# Substitutions in a minibinder against an archaeal Roadblock/LAMTOR2 domain protein

The target is a Roadblock/LAMTOR2 domain-containing protein from Archaea. Its binding site comprises an N-terminal helix, several strands and the adjoining loops, which an 80-residue minibinder engages mainly through helices 1 and 3.

Target sequence: MISQKQFEETLKSLESHPGVRGVIITSNDGLPISSTQNLSMEMRENVSALVASLVGRAKAVVTELNEGELNFFTLDTSNGEILVAPENDYVLIVLREKS

Starting binder sequence: MTLGEKIDDFIAEQQKVMKAQAPKGVTVEEMEKIVNSMAEEFVEEQSKLTNYTKEELREMLKKGIAYLLKHYRILLALQA

All complexes here are computed models, and all outcomes are predictions rather than measurements. Each step makes one substitution in the reference, the best design up to that point. Residues belong to the binder unless assigned to the target.

## The binder's C-terminus and its two contact helices

Step 1 puts glutamate in place of Ala80, the terminal residue, whose backbone hydrogen-bonds to target Arg96. The substitution is expected to leave affinity about intact. Glutamate only grazes that arginine and forms no salt bridge, perhaps because the chain end is mobile.

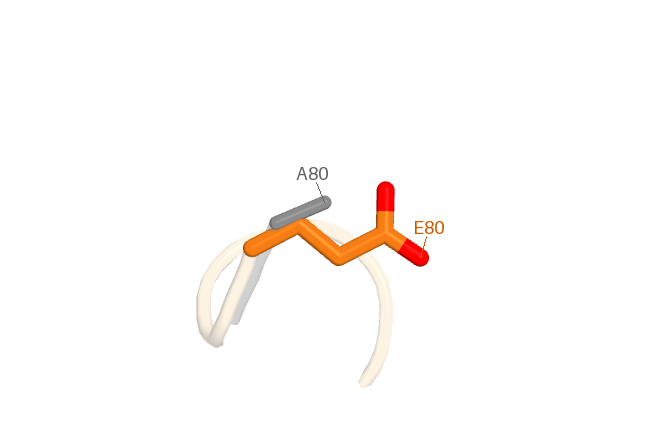
Glutamate (orange) in place of Ala80 (gray), with no target residue (blue in other close-ups) near enough to be drawn. In every panel, a dashed line is a polar contact in that particular model; the text follows the consensus of the predictions, so the two can differ.

Step 2 puts glutamine in place of Asp8, which hydrogen-bonds from helix 1 to target Gln6. On this prediction, binding would be much the same. Glutamine merely brushes target Ser3 and Gln6, suggesting that the original bond contributes little.

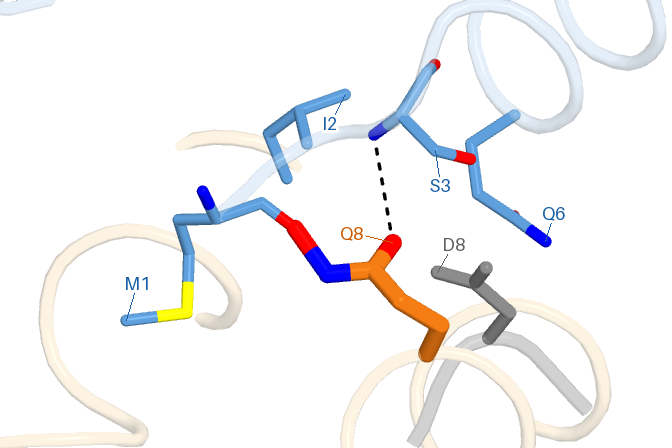
Glutamine in place of Asp8, with target Met1, Ile2, Ser3 and Gln6.

Step 3 tests arginine in place of Lys63, a helix 3 residue salt-bridged to target Asp89. Versus the reference, the variant is predicted to bind about equally well. Arginine rests against target Asn88 instead, so the salt bridge appears dispensable.

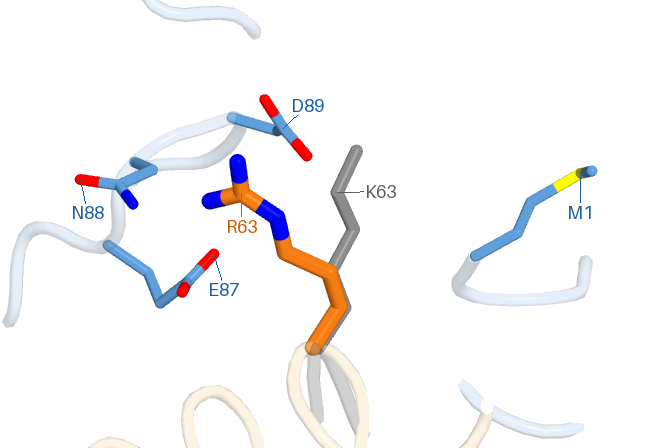
Arginine in place of Lys63, with target Glu87, Asn88 and Asp89.

Step 4 introduces valine in place of Leu75, which lies against target Leu14. For this variant, the modelled interface binds about as before. Valine meets target His17, and His71 gains a hydrogen bond to target Ser13. Such gains may offset the losses, which include the salt bridge from Asp9 to target Lys5.

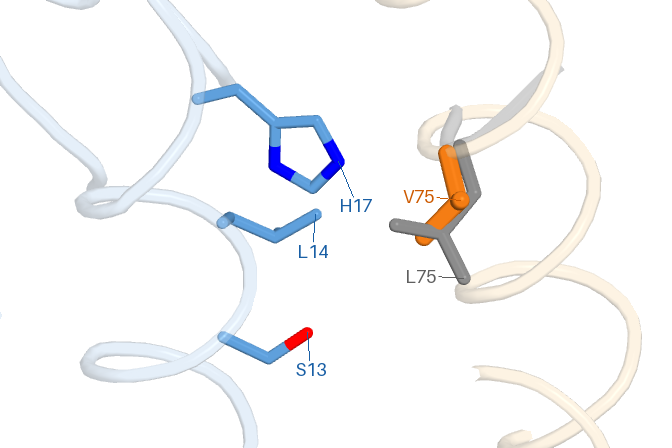
Valine in place of Leu75, with target Ser13, Leu14 and His17.

Step 5 puts valine in place of Lys70, which contacts target Pro86 and Glu87 and hydrogen-bonds to the proline's backbone. Affinity is expected to stay roughly level. Valine settles against target Ala85, Glu87 and Leu92, plausibly trading a polar bond for nonpolar contact of similar value.

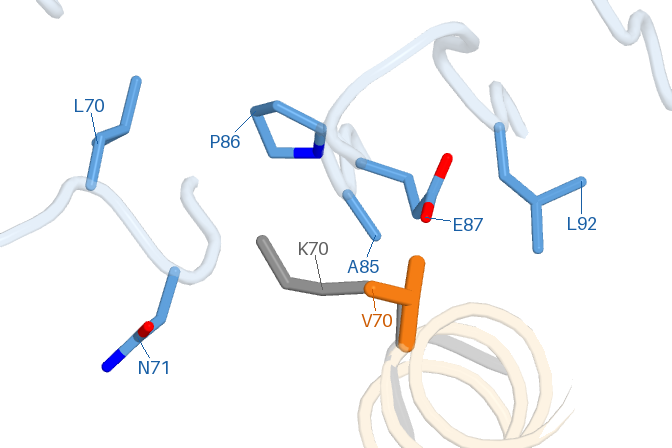
Valine in place of Lys70, with target Ala85, Pro86, Glu87 and Leu92.

Step 6 tests methionine in place of Ala80, again at the backbone hydrogen bond to target Arg96. On this prediction, the substitution would make little difference to binding. Methionine scarcely reaches target Arg96 and Ser99, so its longer side chain probably buries little surface.

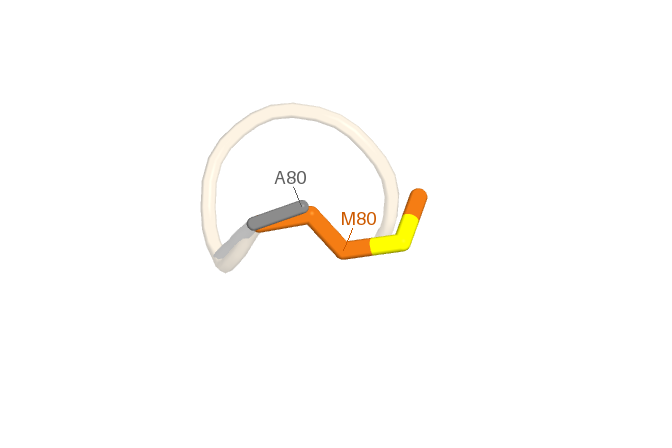
Methionine in place of Ala80, with no target residue near enough to be drawn.

## Along helix 3

Step 7 puts threonine in place of Leu78, which sits among target His17, Val20, Leu83 and Arg96 and bonds to that arginine through its backbone. Versus the reference, still the starting design, predicted binding is far worse. The complex cannot be modelled reliably, so the new contacts are unknown. A shorter, polar side chain probably fails to fill this largely nonpolar pocket.

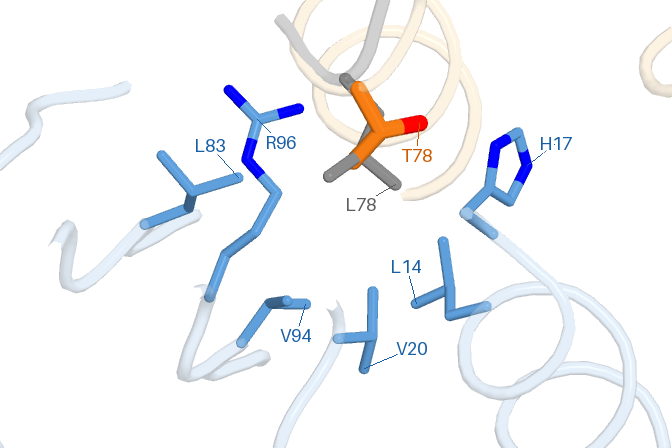
Threonine in place of Leu78, with target His17, Val20, Leu83 and Arg96.

Step 8 introduces asparagine in place of Arg73, which leans on target Asn71 and Phe72. For this variant, computed binding is essentially unchanged. Asparagine keeps the phenylalanine contact, while Lys70 bonds to the backbone of target Asn71 and Ala77 reaches target Leu83. These neighbours may compensate for the shorter side chain.

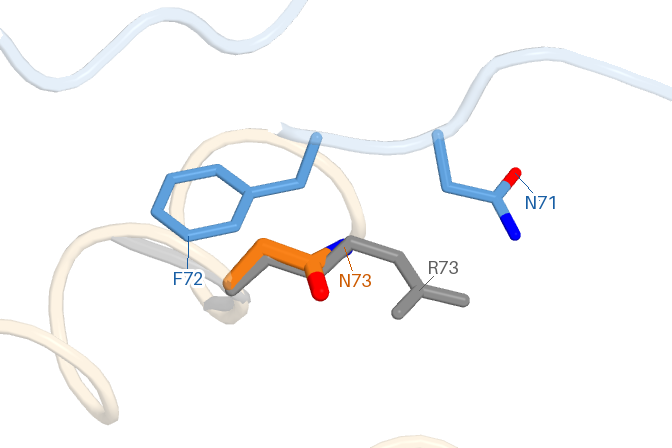
Asparagine in place of Arg73, with target Asn71 and Phe72.

Step 9 tests histidine in place of Leu78, in the pocket formed by target His17, Val20, Leu83 and Arg96. The substitution is expected to lower affinity sharply. No trustworthy arrangement of the two chains emerges. Histidine has more bulk than threonine, but its flat, polar ring is presumably a poor substitute for a branched hydrocarbon.

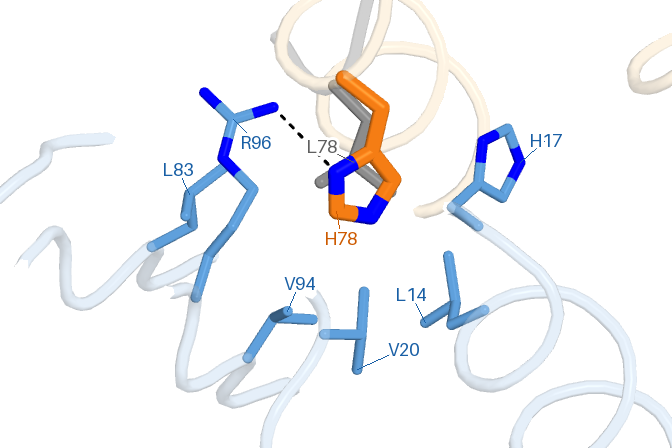
Histidine in place of Leu78, with target His17, Val20, Leu83 and Arg96.

Step 10 puts serine in place of Gly64, which makes only glancing contact with target Ile2. On this prediction, binding would be stronger, and the variant becomes the reference. Serine hydrogen-bonds to target Gln6, and Lys70 gains a salt bridge to target Glu87. Both may contribute, and replacing a flexible glycine may also steady helix 3.

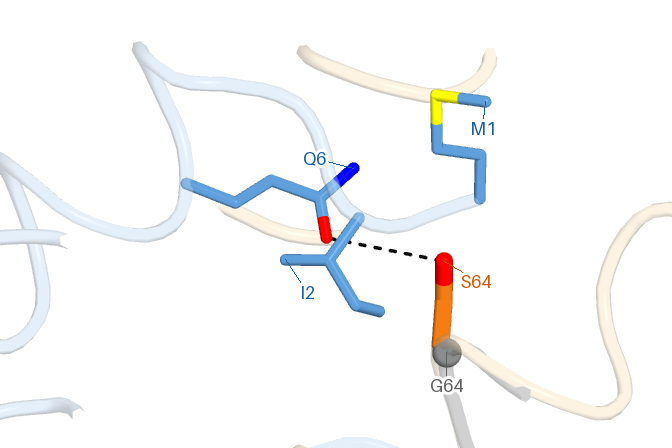
Serine in place of Gly64, with target Met1, Ile2 and Gln6.

Step 11 introduces arginine in place of Leu75, the neighbour of target Leu14. Versus the new reference, the variant is predicted to bind comparably. Arginine hydrogen-bonds to the side chain and backbone of target Ser13, while Lys19 loses its bond to target Ser16 and His71 leaves target Thr10. Gains and losses seem to cancel.

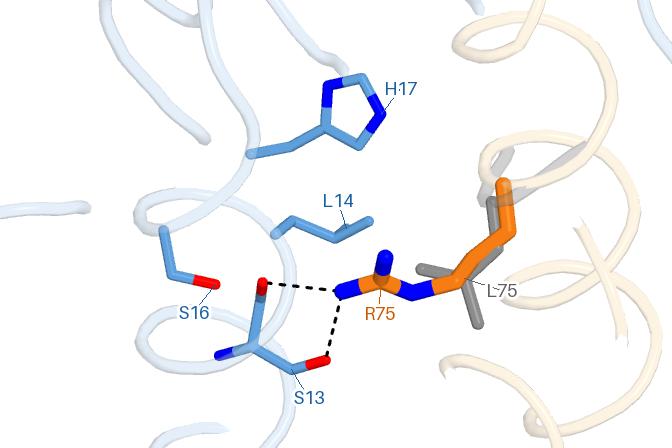
Arginine in place of Leu75, with target Ser13, Leu14, Ser16 and His17.

Step 12 repeats histidine in place of Leu78, now alongside Ser64, with the leucine still contacting target His17, Val20, Leu83 and Arg96. For this variant, predicted binding is far worse, and again the binder cannot be placed with confidence. The gain at position 64 apparently cannot make up for a mismatch in this pocket.

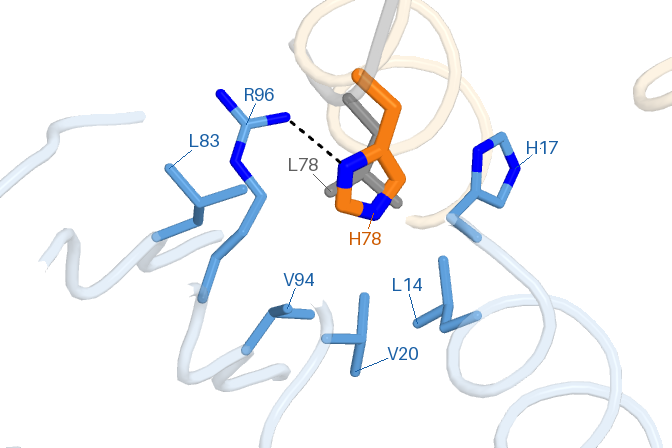
Histidine in place of Leu78, with target Leu14, His17, Val20, Leu83, Val94 and Arg96.

Step 13 tests phenylalanine in place of Leu75, which rests on target Leu14. The substitution is expected to lower affinity. The ring lies against target His17, Lys70 loses its salt bridge to target Glu87, and Leu78 parts from target Leu83. Since valine and arginine are tolerated here, the cause may be a broad, rigid ring that shifts the seating of helix 3.

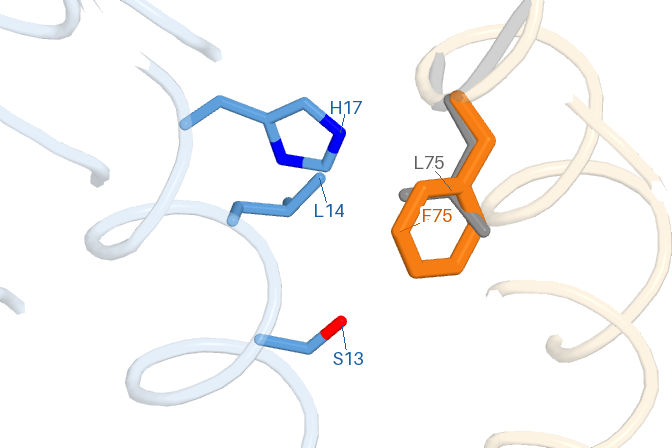
Phenylalanine in place of Leu75, with target Ser13, Leu14 and His17.

## The target's N-terminal helix and the loops of the site

Step 14 puts lysine in place of Ile11, which contacts target Gln6. On this prediction, binding would be about the same. Lysine hydrogen-bonds to the backbone of target Met1, but Asp8, Asp9 and Gln15 lose polar links to target Ser3, Lys5 and Thr10, respectively. These links may be worth little because water competes for the same groups.

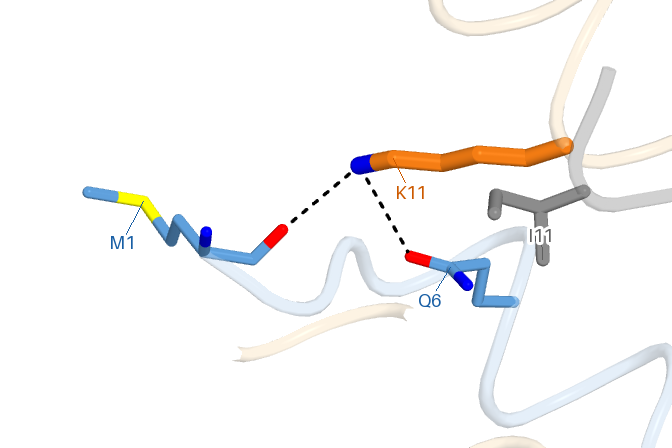
Lysine in place of Ile11, with target Met1 and Gln6.

Step 15 introduces phenylalanine in place of Tyr67, which nestles among target Ile2, Phe7, Thr10 and Leu92 and hydrogen-bonds to the threonine. Versus the reference, the variant is predicted to bind far better, and it is carried forward. The ring loses the hydrogen bond but keeps those neighbours and adds target Ile25 and Tyr90, while the Ser64 backbone bonds to target Gln6. Burying a hydroxyl in this hydrophobic pocket probably costs more than its bond repays, and its removal may let the ring fit more closely.

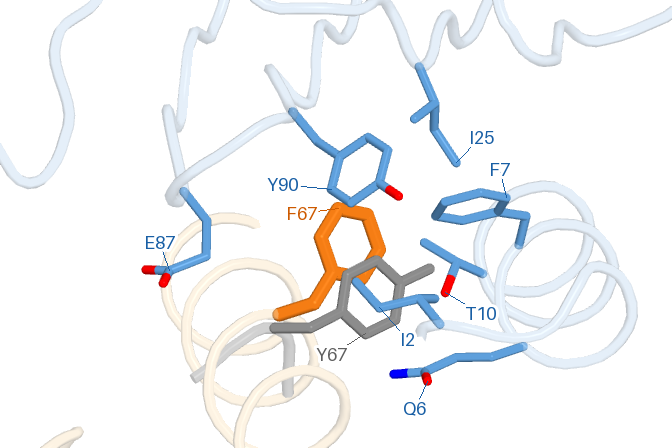
Phenylalanine in place of Tyr67, with target Ile2, Phe7, Thr10, Ile25 and Tyr90.

Step 16 tests arginine in place of Phe67, which is surrounded by target Ile2, Phe7, Thr10, Ile25, Tyr90 and Leu92. For this variant, computed binding is far worse. There is no dependable model of the contacts, but a pocket that disfavors a hydroxyl is likely to be still less suited to a charge.

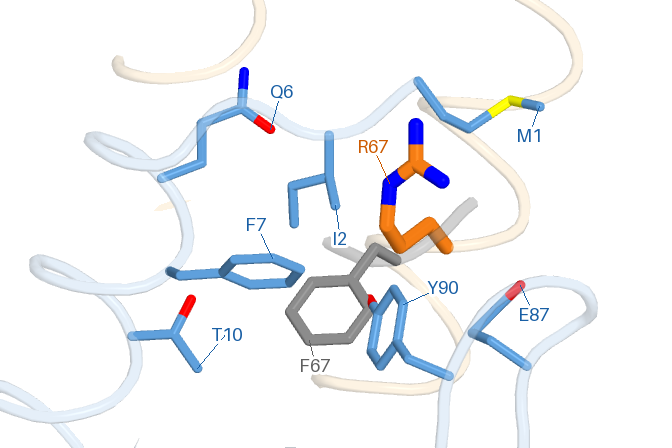
Arginine in place of Phe67, with target Ile2, Phe7, Thr10, Glu87 and Tyr90.

Step 17 puts tyrosine in place of Arg73, which in this reference touches target Asn71. The substitution is expected to leave affinity largely intact. Tyrosine hydrogen-bonds to that asparagine and lies against both it and target Phe72. The contacts do not explain why the additions bring no gain.

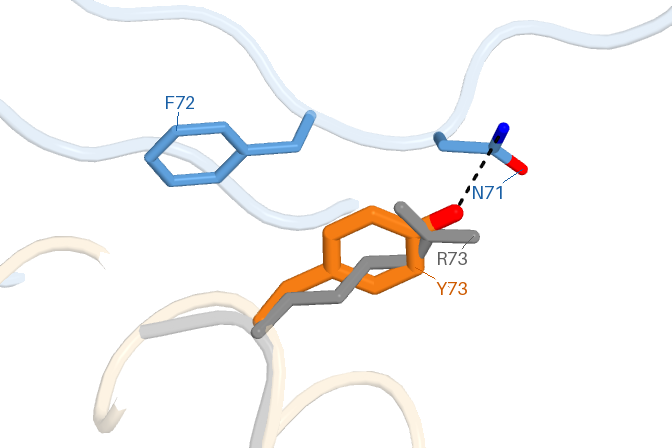
Tyrosine in place of Arg73, with target Asn71 and Phe72.

Step 18 introduces arginine in place of Lys19, which here only skims target Ser16. On this prediction, binding would hardly change. Arginine contacts and hydrogen-bonds to target Ser13, an interaction that may be too exposed to solvent to add much.

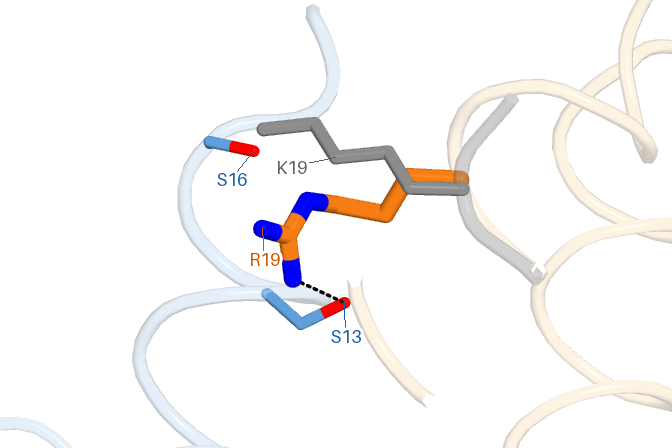
Arginine in place of Lys19, with target Ser13 and Ser16.

Step 19 tests isoleucine in place of Gln15, which hydrogen-bonds to target Thr10. Versus the reference, the variant is predicted to bind better, and the substitution is retained. Isoleucine lies against target Glu9, and Asp8, Lys19 and Phe67 gain contacts with target Gln6, Ser13 and Glu87, respectively, although the Ser64 backbone bond is lost. A nonpolar side chain may seat helix 1 more snugly along the target's helix.

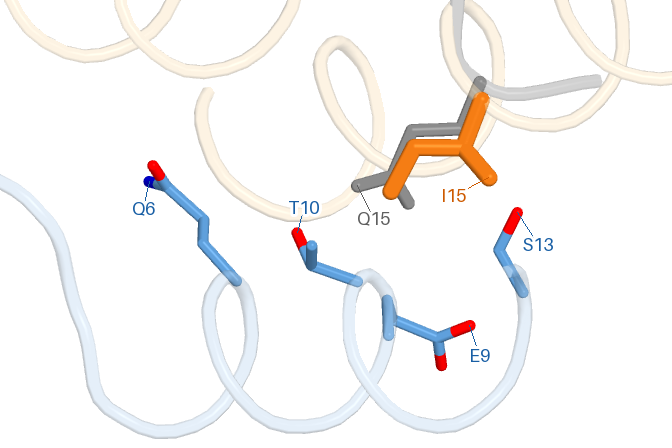
Isoleucine in place of Gln15, with target Gln6, Glu9, Thr10 and Ser13.

## The interface as a whole

The best design of the series carries isoleucine in place of Gln15, serine in place of Gly64 and phenylalanine in place of Tyr67. It is predicted to bind far better than the starting design, and its interface is modelled with confidence.

Final binder sequence: MTLGEKIDDFIAEQIKVMKAQAPKGVTVEEMEKIVNSMAEEFVEEQSKLTNYTKEELREMLKKSIAFLLKHYRILLALQA

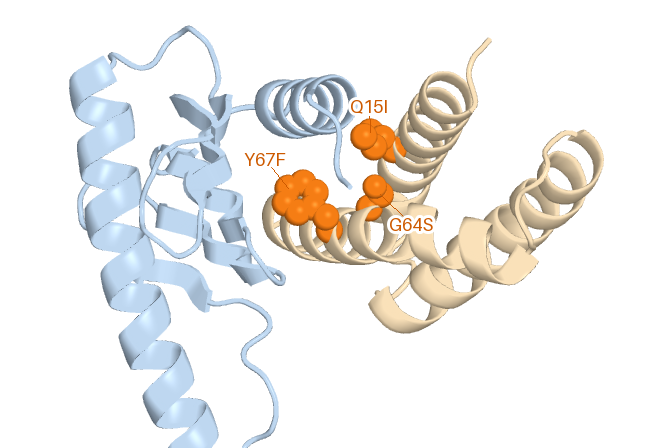
The final complex, with the target in pale blue, the binder in pale orange and the side chains that differ from the start as orange spheres.

The predictions favor a binder anchored by two hydrophobic side chains on helix 3. Position 67 does best with phenylalanine, facing target Ile2, Phe7, Ile25, Tyr90 and Leu92, and position 78 with leucine, facing target His17, Val20 and Arg96. Between them, Ile74 covers target Leu14, Phe72, Ala85, Leu92 and Val94, and His71 meets the target's helix, though neither is tested by substitution. Serine at 64, within hydrogen-bonding reach of target Gln6, and isoleucine at 15, against target Glu9, further improve predicted binding.

Positions 8, 11, 19, 63, 70, 73 and 80 tolerate the substitutions tried, and new hydrogen bonds there bring no clear predicted benefit. Position 75 accepts leucine, valine or arginine. The predictions argue against phenylalanine at 75 and, most strongly, against polar or charged groups at the anchors: tyrosine or arginine at 67, and threonine or histidine at 78.